# Exploring a nanobody interface through substitutions

The target is a DUF4259 domain-containing protein from Pedobacter.

Target sequence: MGAWGIKNFENDTAVDWLNDFQPEGNTAEIEEILDQVLAEKDFIDDEESFITLAFLELLAVKLNLTQTTMETNIAFPITRALIEKTIKATHKILFFENHSELRELWEESEEYTPWQDYQSFLIKILTDYLITAGPGKNMDEPLSPVDKNSAWLPPDWNKN

Starting nanobody, numbered sequentially along its chain: QVQLQESGGGLVQPGGSLRLSCAASGSISSKHRMGWYRQTPGNQRELVATIYSRGNLKYADSLKGRFTISRENAENTVYLQMNSLKPEDTAIYYCKYSEPSLPSGSTDYWGQGTQVTVSS

This is the structural model for those sequences.
Amino acid sequence: MGAWGIKNFENDTAVDWLNDFQPEGNTAEIEEILDQVLAEKDFIDDEESFITLAFLELLAVKLNLTQTTMETNIAFPITRALIEKTIKATHKILFFENHSELRELWEESEEYTPWQDYQSFLIKILTDYLITAGPGKNMDEPLSPVDKNSAWLPPDWNKN
Amino acid sequence: QVQLQESGGGLVQPGGSLRLSCAASGSISSKHRMGWYRQTPGNQRELVATIYSRGNLKYADSLKGRFTISRENAENTVYLQMNSLKPEDTAIYYCKYSEPSLPSGSTDYWGQGTQVTVSS
Repeated sequence: MGAWGIKNFENDTAVDWLNDFQPEGNTAEIEEILDQVLAEKDFIDDEESFITLAFLELLAVKLNLTQTTMETNIAFPITRALIEKTIKATHKILFFENHSELRELWEESEEYTPWQDYQSFLIKILTDYLITAGPGKNMDEPLSPVDKNSAWLPPDWNKN
Repeated sequence: QVQLQESGGGLVQPGGSLRLSCAASGSISSKHRMGWYRQTPGNQRELVATIYSRGNLKYADSLKGRFTISRENAENTVYLQMNSLKPEDTAIYYCKYSEPSLPSGSTDYWGQGTQVTVSS
């Protein structure tokens, strides 16, 4: 692992957050962070942004859409509502002009375009998963991970 | 290292005004935010106002309009203008300096606090 990783657990804030993340089947703590990002009218601090992006990646990993080297033996219900809220918060961090401290840090690095492309990749595989799982009839129903042997698995980021 | 020097606290009557200042010195990052938090006994520190490196401002919703944060860029000094003070504004006010970074996140520095007391 290089000192400057673009993936969402390649930073100290995300790793520390994951180590302390103990949902016990309850997503209220992460949803509070997502709600703070969504409600922010002025400027989003880097910490909430690191955590939001970490959760975006965690959702993809728990649904078997991508892989991580982190331990993710953490159980919680994943719903359409949770995925959509996380994507909406992520979109705000990435694309709202002059609104995100984390984006400003990346904009000044040589890795800005790769970083943005990776986040967009995560959004796309999650969005495609929601399409493949069919239109949700209940926003709060728990969703199932894809079968790891399925022909529906998205492309691997590392193989492109 | 960053060092913070706060000033401007004290005793004031309800309806009065105070101006707090916080000067940052040492190894100052070009990408930093500064702000003010306050704390009453038995409670967690709460946000008052933050000013970001590009000039964006954030306020606690309940304080917007009465309190104004500003910055004097040449001196790395932030100010908190507090108007129409109420007894419930009585607290220790802390200056905070934060340096966001990749991949480590923010490094935070706190001032020692300055007492603001609003009492008749």

All structures and binding effects described here are computed predictions, not laboratory measurements.

## S104T

What does an extra methyl group do in the binder's CDR3? With S104T, computed binding goes up. Serine and threonine both merely graze the target's D12 and T13, so the contacts do not explain the gain. This mutant becomes the best design so far.

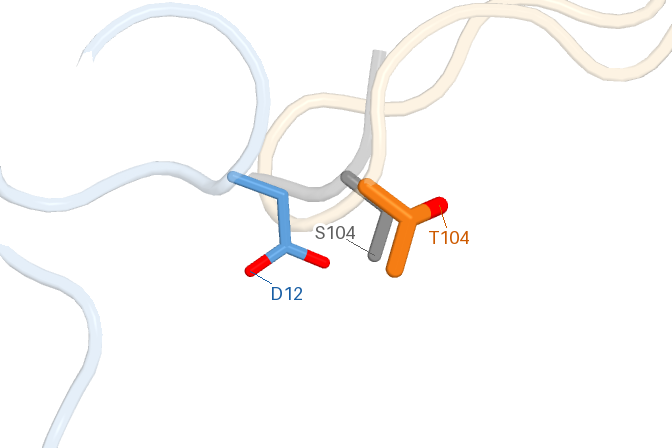
S104T beside target D12, with the old side chain in gray, the new one in orange and the target in blue. Dashes in these pictures mark polar contacts in a single prediction; a bond that most other predictions lack is treated as absent in the text.

## P103L

Can leucine replace the neighbouring proline? P103L is predicted to weaken binding. The proline's backbone hydrogen-bonds to that of target D12, whereas leucine only brushes target G2 and A3. The binder's CDR2 also loses contacts with target D42, N98 and E107, suggesting a shift that extends beyond CDR3. The substitution is dropped.

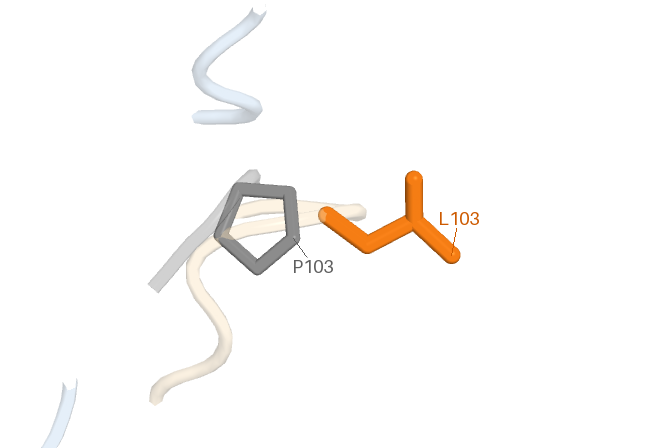
P103L, with the old binder laid onto the new pose and no target residue near enough to draw.

## P100K and P103G

What if the CDR3 prolines become lysine and glycine? Together, P100K and P103G are predicted to strengthen binding, and both are carried forward.

Lysine keeps the proline's packing against target E101 and L105, and adds packing and a salt bridge with target D46. Glycine retains the backbone bond to target D12. Some contacts disappear, including binder S106's hydrogen bond to D46. The new charge pair plausibly helps, but this mutant cannot separate the two substitutions.

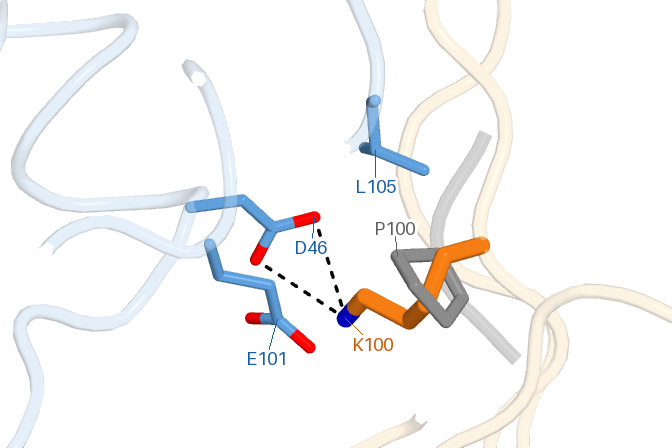
P100K with target D46, E101 and L105.

## K31Y

How does trading a CDR1 charge for an aromatic ring play out? Computed binding goes up with K31Y, which joins the best design so far.

Lysine lies against target L105 and E108, forming a salt bridge with the latter. Tyrosine gives up that bridge, extends the packing to target E101 and E104, and hydrogen-bonds to E104. Covering more of this helix seems to be worth more than the charge pair.

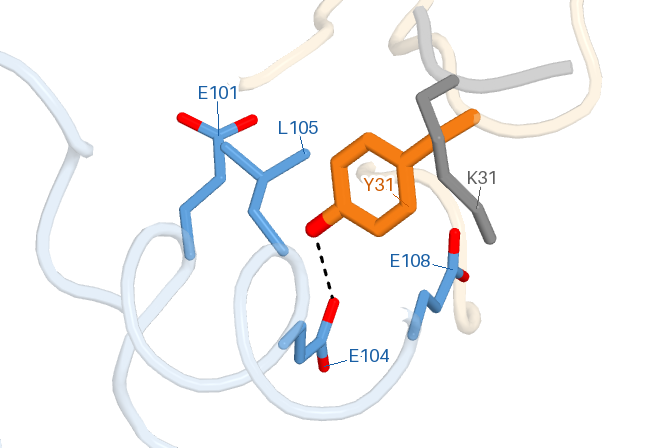
K31Y with target E101, E104, L105 and E108.

## K58H

Can histidine stand in for lysine in CDR2? K58H sends computed binding down, so lysine stays.

Lysine forms salt bridges with target E40 and D45 and a hydrogen bond to the backbone of target F43. Histidine only skims target D42, probably because it is shorter and mostly uncharged. Binder K100 also loses some packing.

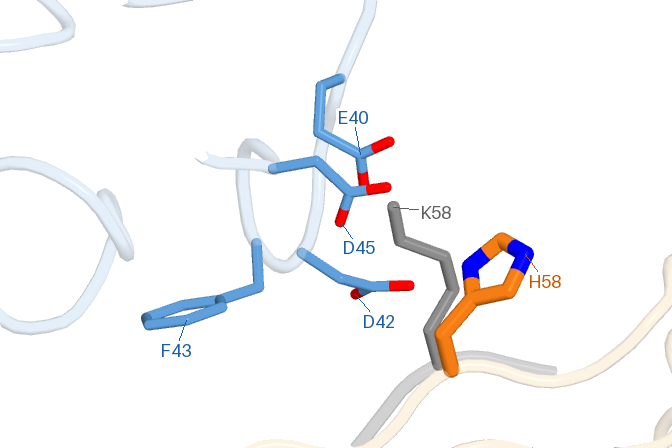
K58H with target E40, D42, F43 and D45.

## G105L

What happens when a CDR3 glycine acquires a hydrophobic side chain? G105L leaves computed binding about the same and is not kept.

Glycine's backbone hydrogen bond with target M1 gives way to leucine packing against target D12 and T13, while binder G103 picks up a backbone bond to D12 that comes and goes between models. The gains and losses may simply cancel.

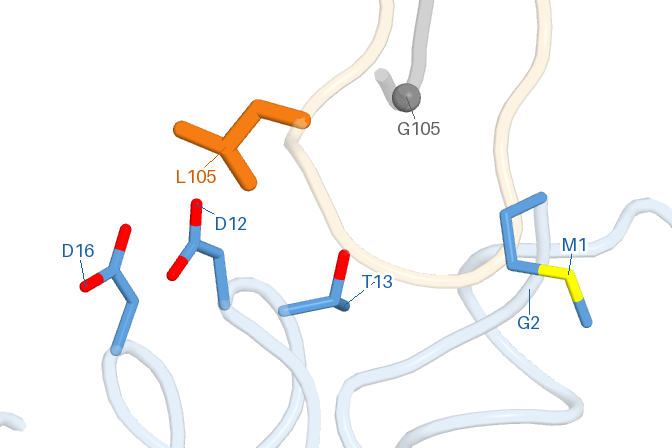
G105L with target M1, G2, D12, T13 and D16.

## Y52R and G103R

How does the binder respond to extra arginines in CDR2 and CDR3? Y52R with G103R is predicted to weaken binding greatly, and neither is retained.

Tyrosine rests against target F43, D45 and E101 and hydrogen-bonds to D45. Arginine keeps only the F43 contact and pairs with target E104, while binder Y31 loses its E104 hydrogen bond and some packing. At binder position 103, arginine hardly reaches target G2 and A3, much like glycine. Added positive charge apparently cannot replace a close fit, though either substitution could contribute.

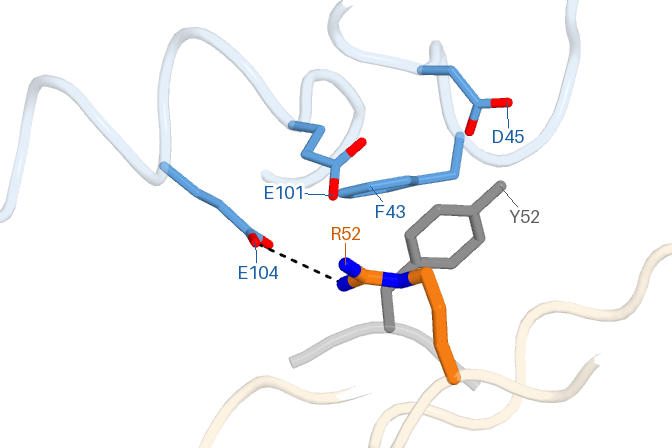
Y52R with target F43, D45, E101 and E104.

## R33K and S106N

Do conservative substitutions in CDR1 and CDR3 matter? With R33K and S106N, computed binding goes down, and the pair is set aside.

Arginine bridges target D45, D46 and E101, but lysine misses D46. Asparagine loses serine's faint contact with target M1. Elsewhere, salt bridges appear while binder Y31 and Y52 lose some packing. Arginine's broad charged group may span the acidic cluster better, although its effect is not isolated.

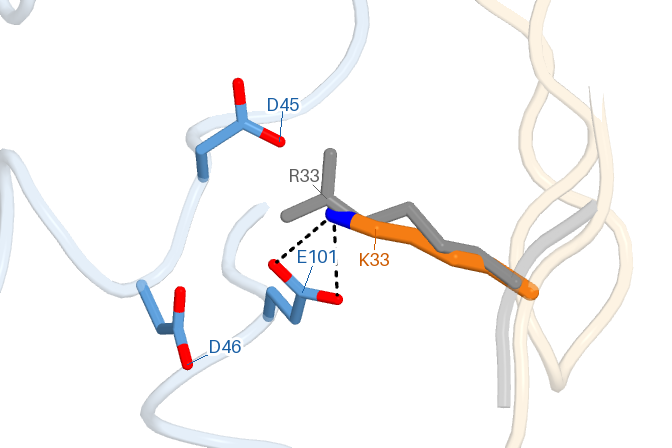
R33K with target D45, D46 and E101.

## L102W

What does tryptophan do in place of the CDR3 leucine? Computed binding goes down sharply with L102W, so leucine remains.

Leucine nestles against target A3, L105 and W106, its backbone hydrogen-bonded to that of A3. Tryptophan keeps the packing and reaches target S109, but the A3 bond disappears, as does the bond between binder G105 and target M1. The large ring may push CDR3 away from the target's N-terminus.

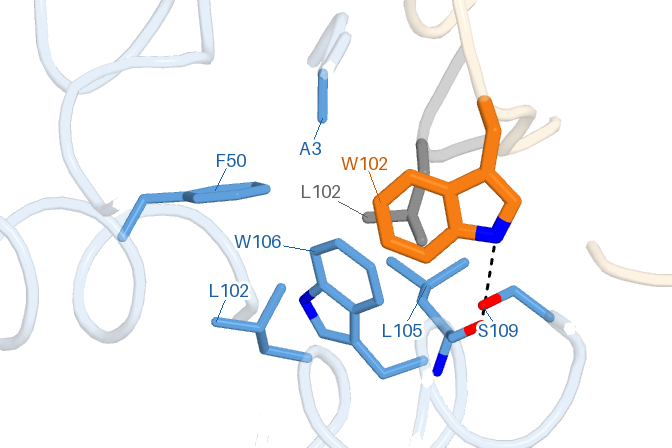
Binder L102W with the target's A3, F50, L102, L105, W106 and S109.

## S30G and Y52V

How do smaller residues fare in CDR1 and CDR2? S30G plus Y52V is predicted to weaken binding substantially, and both are discarded.

Glycine loses only serine's light touch on target E108. Valine still meets target F43 but lacks tyrosine's contacts with target D45 and E101, and binder R33 loses its bridge to target D46. Removing the tyrosine looks the likelier cause, though S30G is never tested alone.

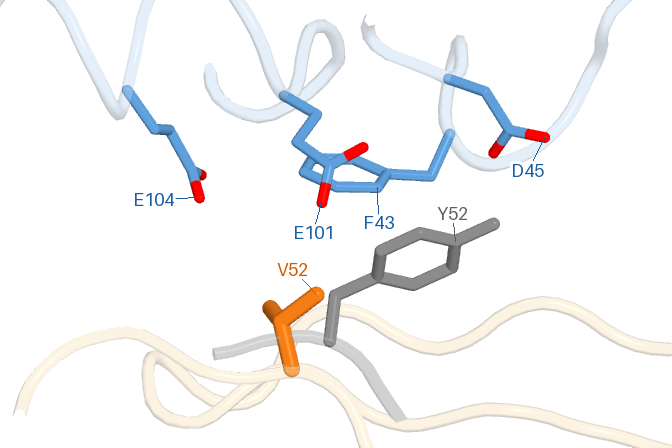
Y52V with target F43, D45, E101 and E104.

## L102Y

Would tyrosine, smaller than tryptophan, suit binder position 102? L102Y takes computed binding down steeply and is not adopted.

Tyrosine preserves leucine's packing and backbone bond to target A3, and also reaches target S109. Despite other new CDR3 contacts, binder G105 loses its bond to target M1 and binder K100 its packing on target D46. Losing the A3 bond therefore cannot explain both aromatic mutants. A site sized for leucine might.

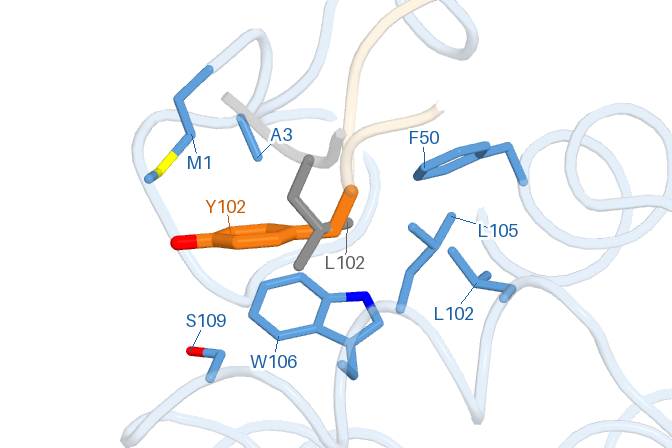
Binder L102Y with the target's M1, A3, F50, L102, L105, W106 and S109.

## R54I and L102Y

Does that tyrosine behave differently alongside an isoleucine in CDR2? R54I with L102Y is also predicted to weaken binding greatly relative to the best design so far, which stands.

Binder R54 normally packs against target E104, hydrogen-bonds to its backbone and bridges target E107 and E108. Isoleucine cannot form such salt bridges, and L102Y is already unfavorable alone. The mutant cannot be placed reliably on the target, however, so its contacts are unknown.

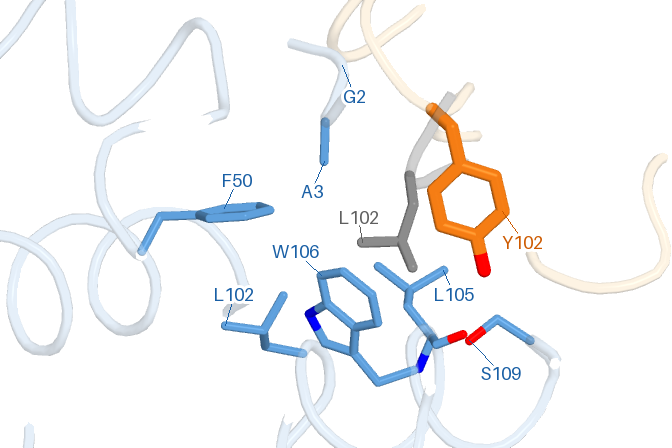
Binder L102Y, with the mutant laid onto the earlier design's pose, near the target's G2, A3, F50, L102, L105, W106 and S109.

## G103F

What about an aromatic ring one position further along CDR3? Computed binding is essentially unchanged by G103F, and glycine stays.

Where glycine grazes target G2 and A3, phenylalanine leans on target S109. That gain may be offset by binder K100 losing packing and binder G105 losing its bond to target M1.

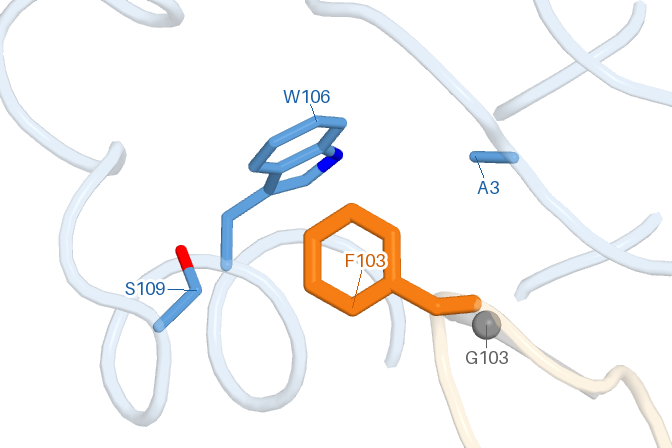
G103F with target A3, W106 and S109.

## K100F

Can phenylalanine do the job of the CDR3 lysine? K100F is predicted to weaken binding severely, so lysine is kept.

Both side chains lie against target D46, E101 and L105, but only lysine forms a salt bridge with D46. CDR3's backbone bonds to target M1 and A3 also vanish. This suggests that packing alone is insufficient here and that the charge matters.

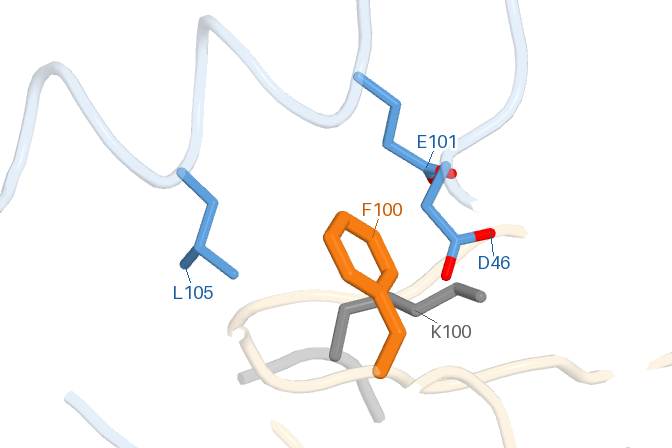
K100F with target D46, E101 and L105.

## Y52W and S101W

What comes of placing tryptophans in CDR2 and CDR3? With Y52W and S101W, computed binding goes far down, and neither is carried forward.

Binder W52 keeps tyrosine's packing on target F43 and E101 and hydrogen-bonds to E101, but loses target D45. Binder W101 finds no stable partner, where serine brushes target M1 and L105. Binder R33, K100 and L102 lose contacts too. Disruption around D45 is a plausible cause, though the substitutions' effects cannot be separated.

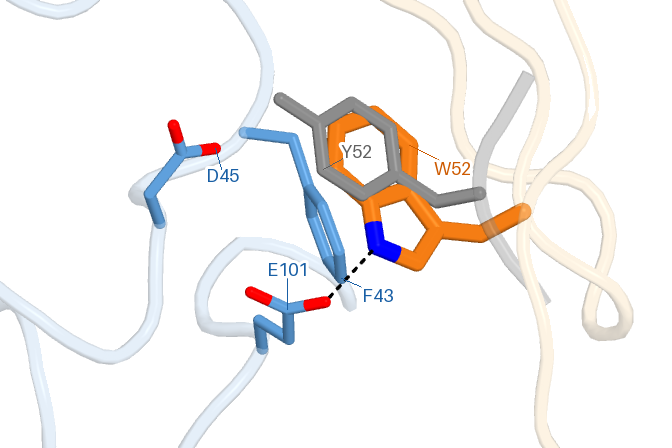
Y52W with target F43, D45 and E101.

## K31Y, P100K, P103G and S104T together

The best design overall carries these four substitutions. Its interface is modelled with confidence, and its computed binding is far stronger than that of the starting nanobody.

Final sequence: QVQLQESGGGLVQPGGSLRLSCAASGSISSYHRMGWYRQTPGNQRELVATIYSRGNLKYADSLKGRFTISRENAENTVYLQMNSLKPEDTAIYYCKYSEKSLGTGSTDYWGQGTQVTVSS

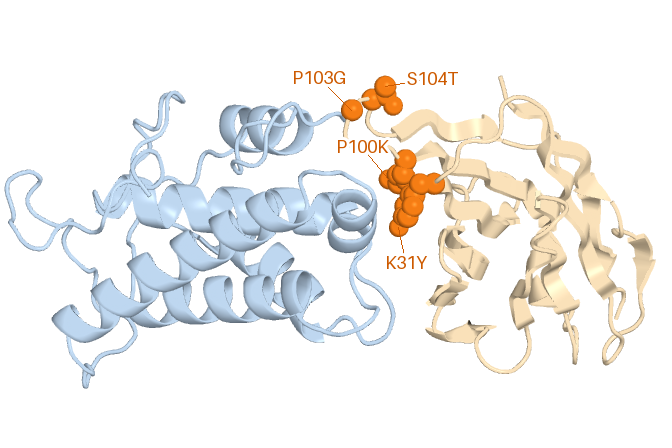
The whole final complex, with the target in pale blue, the binder in pale orange and the side chains that differ from the start as orange spheres.

## What this target wants from a binder

The predictions favor well-placed positive charges against the target's acidic surface. Binder R33 meets target D45, D46 and E101, binder R54 meets E107 and E108, binder K58 meets E40 and D45, and binder K100 meets D46. They also favor tyrosines that combine packing with hydrogen bonding, at binder position 31 along the target helix and at position 52 beside target F43 and D45. Binder position 102 is best served, among the residues tried, by leucine against target A3, L105 and W106.

The models argue against aromatic rings at binder position 102 and against removing the charge at 58 or 100. Replacing binder R33, Y52 or R54 also looks risky, though that evidence comes only from paired substitutions. Phenylalanine at binder position 103 and leucine at 105 are tolerated without predicted benefit. Overall, the predictions favor new contacts that leave the central charge network and the fit of CDR3 intact.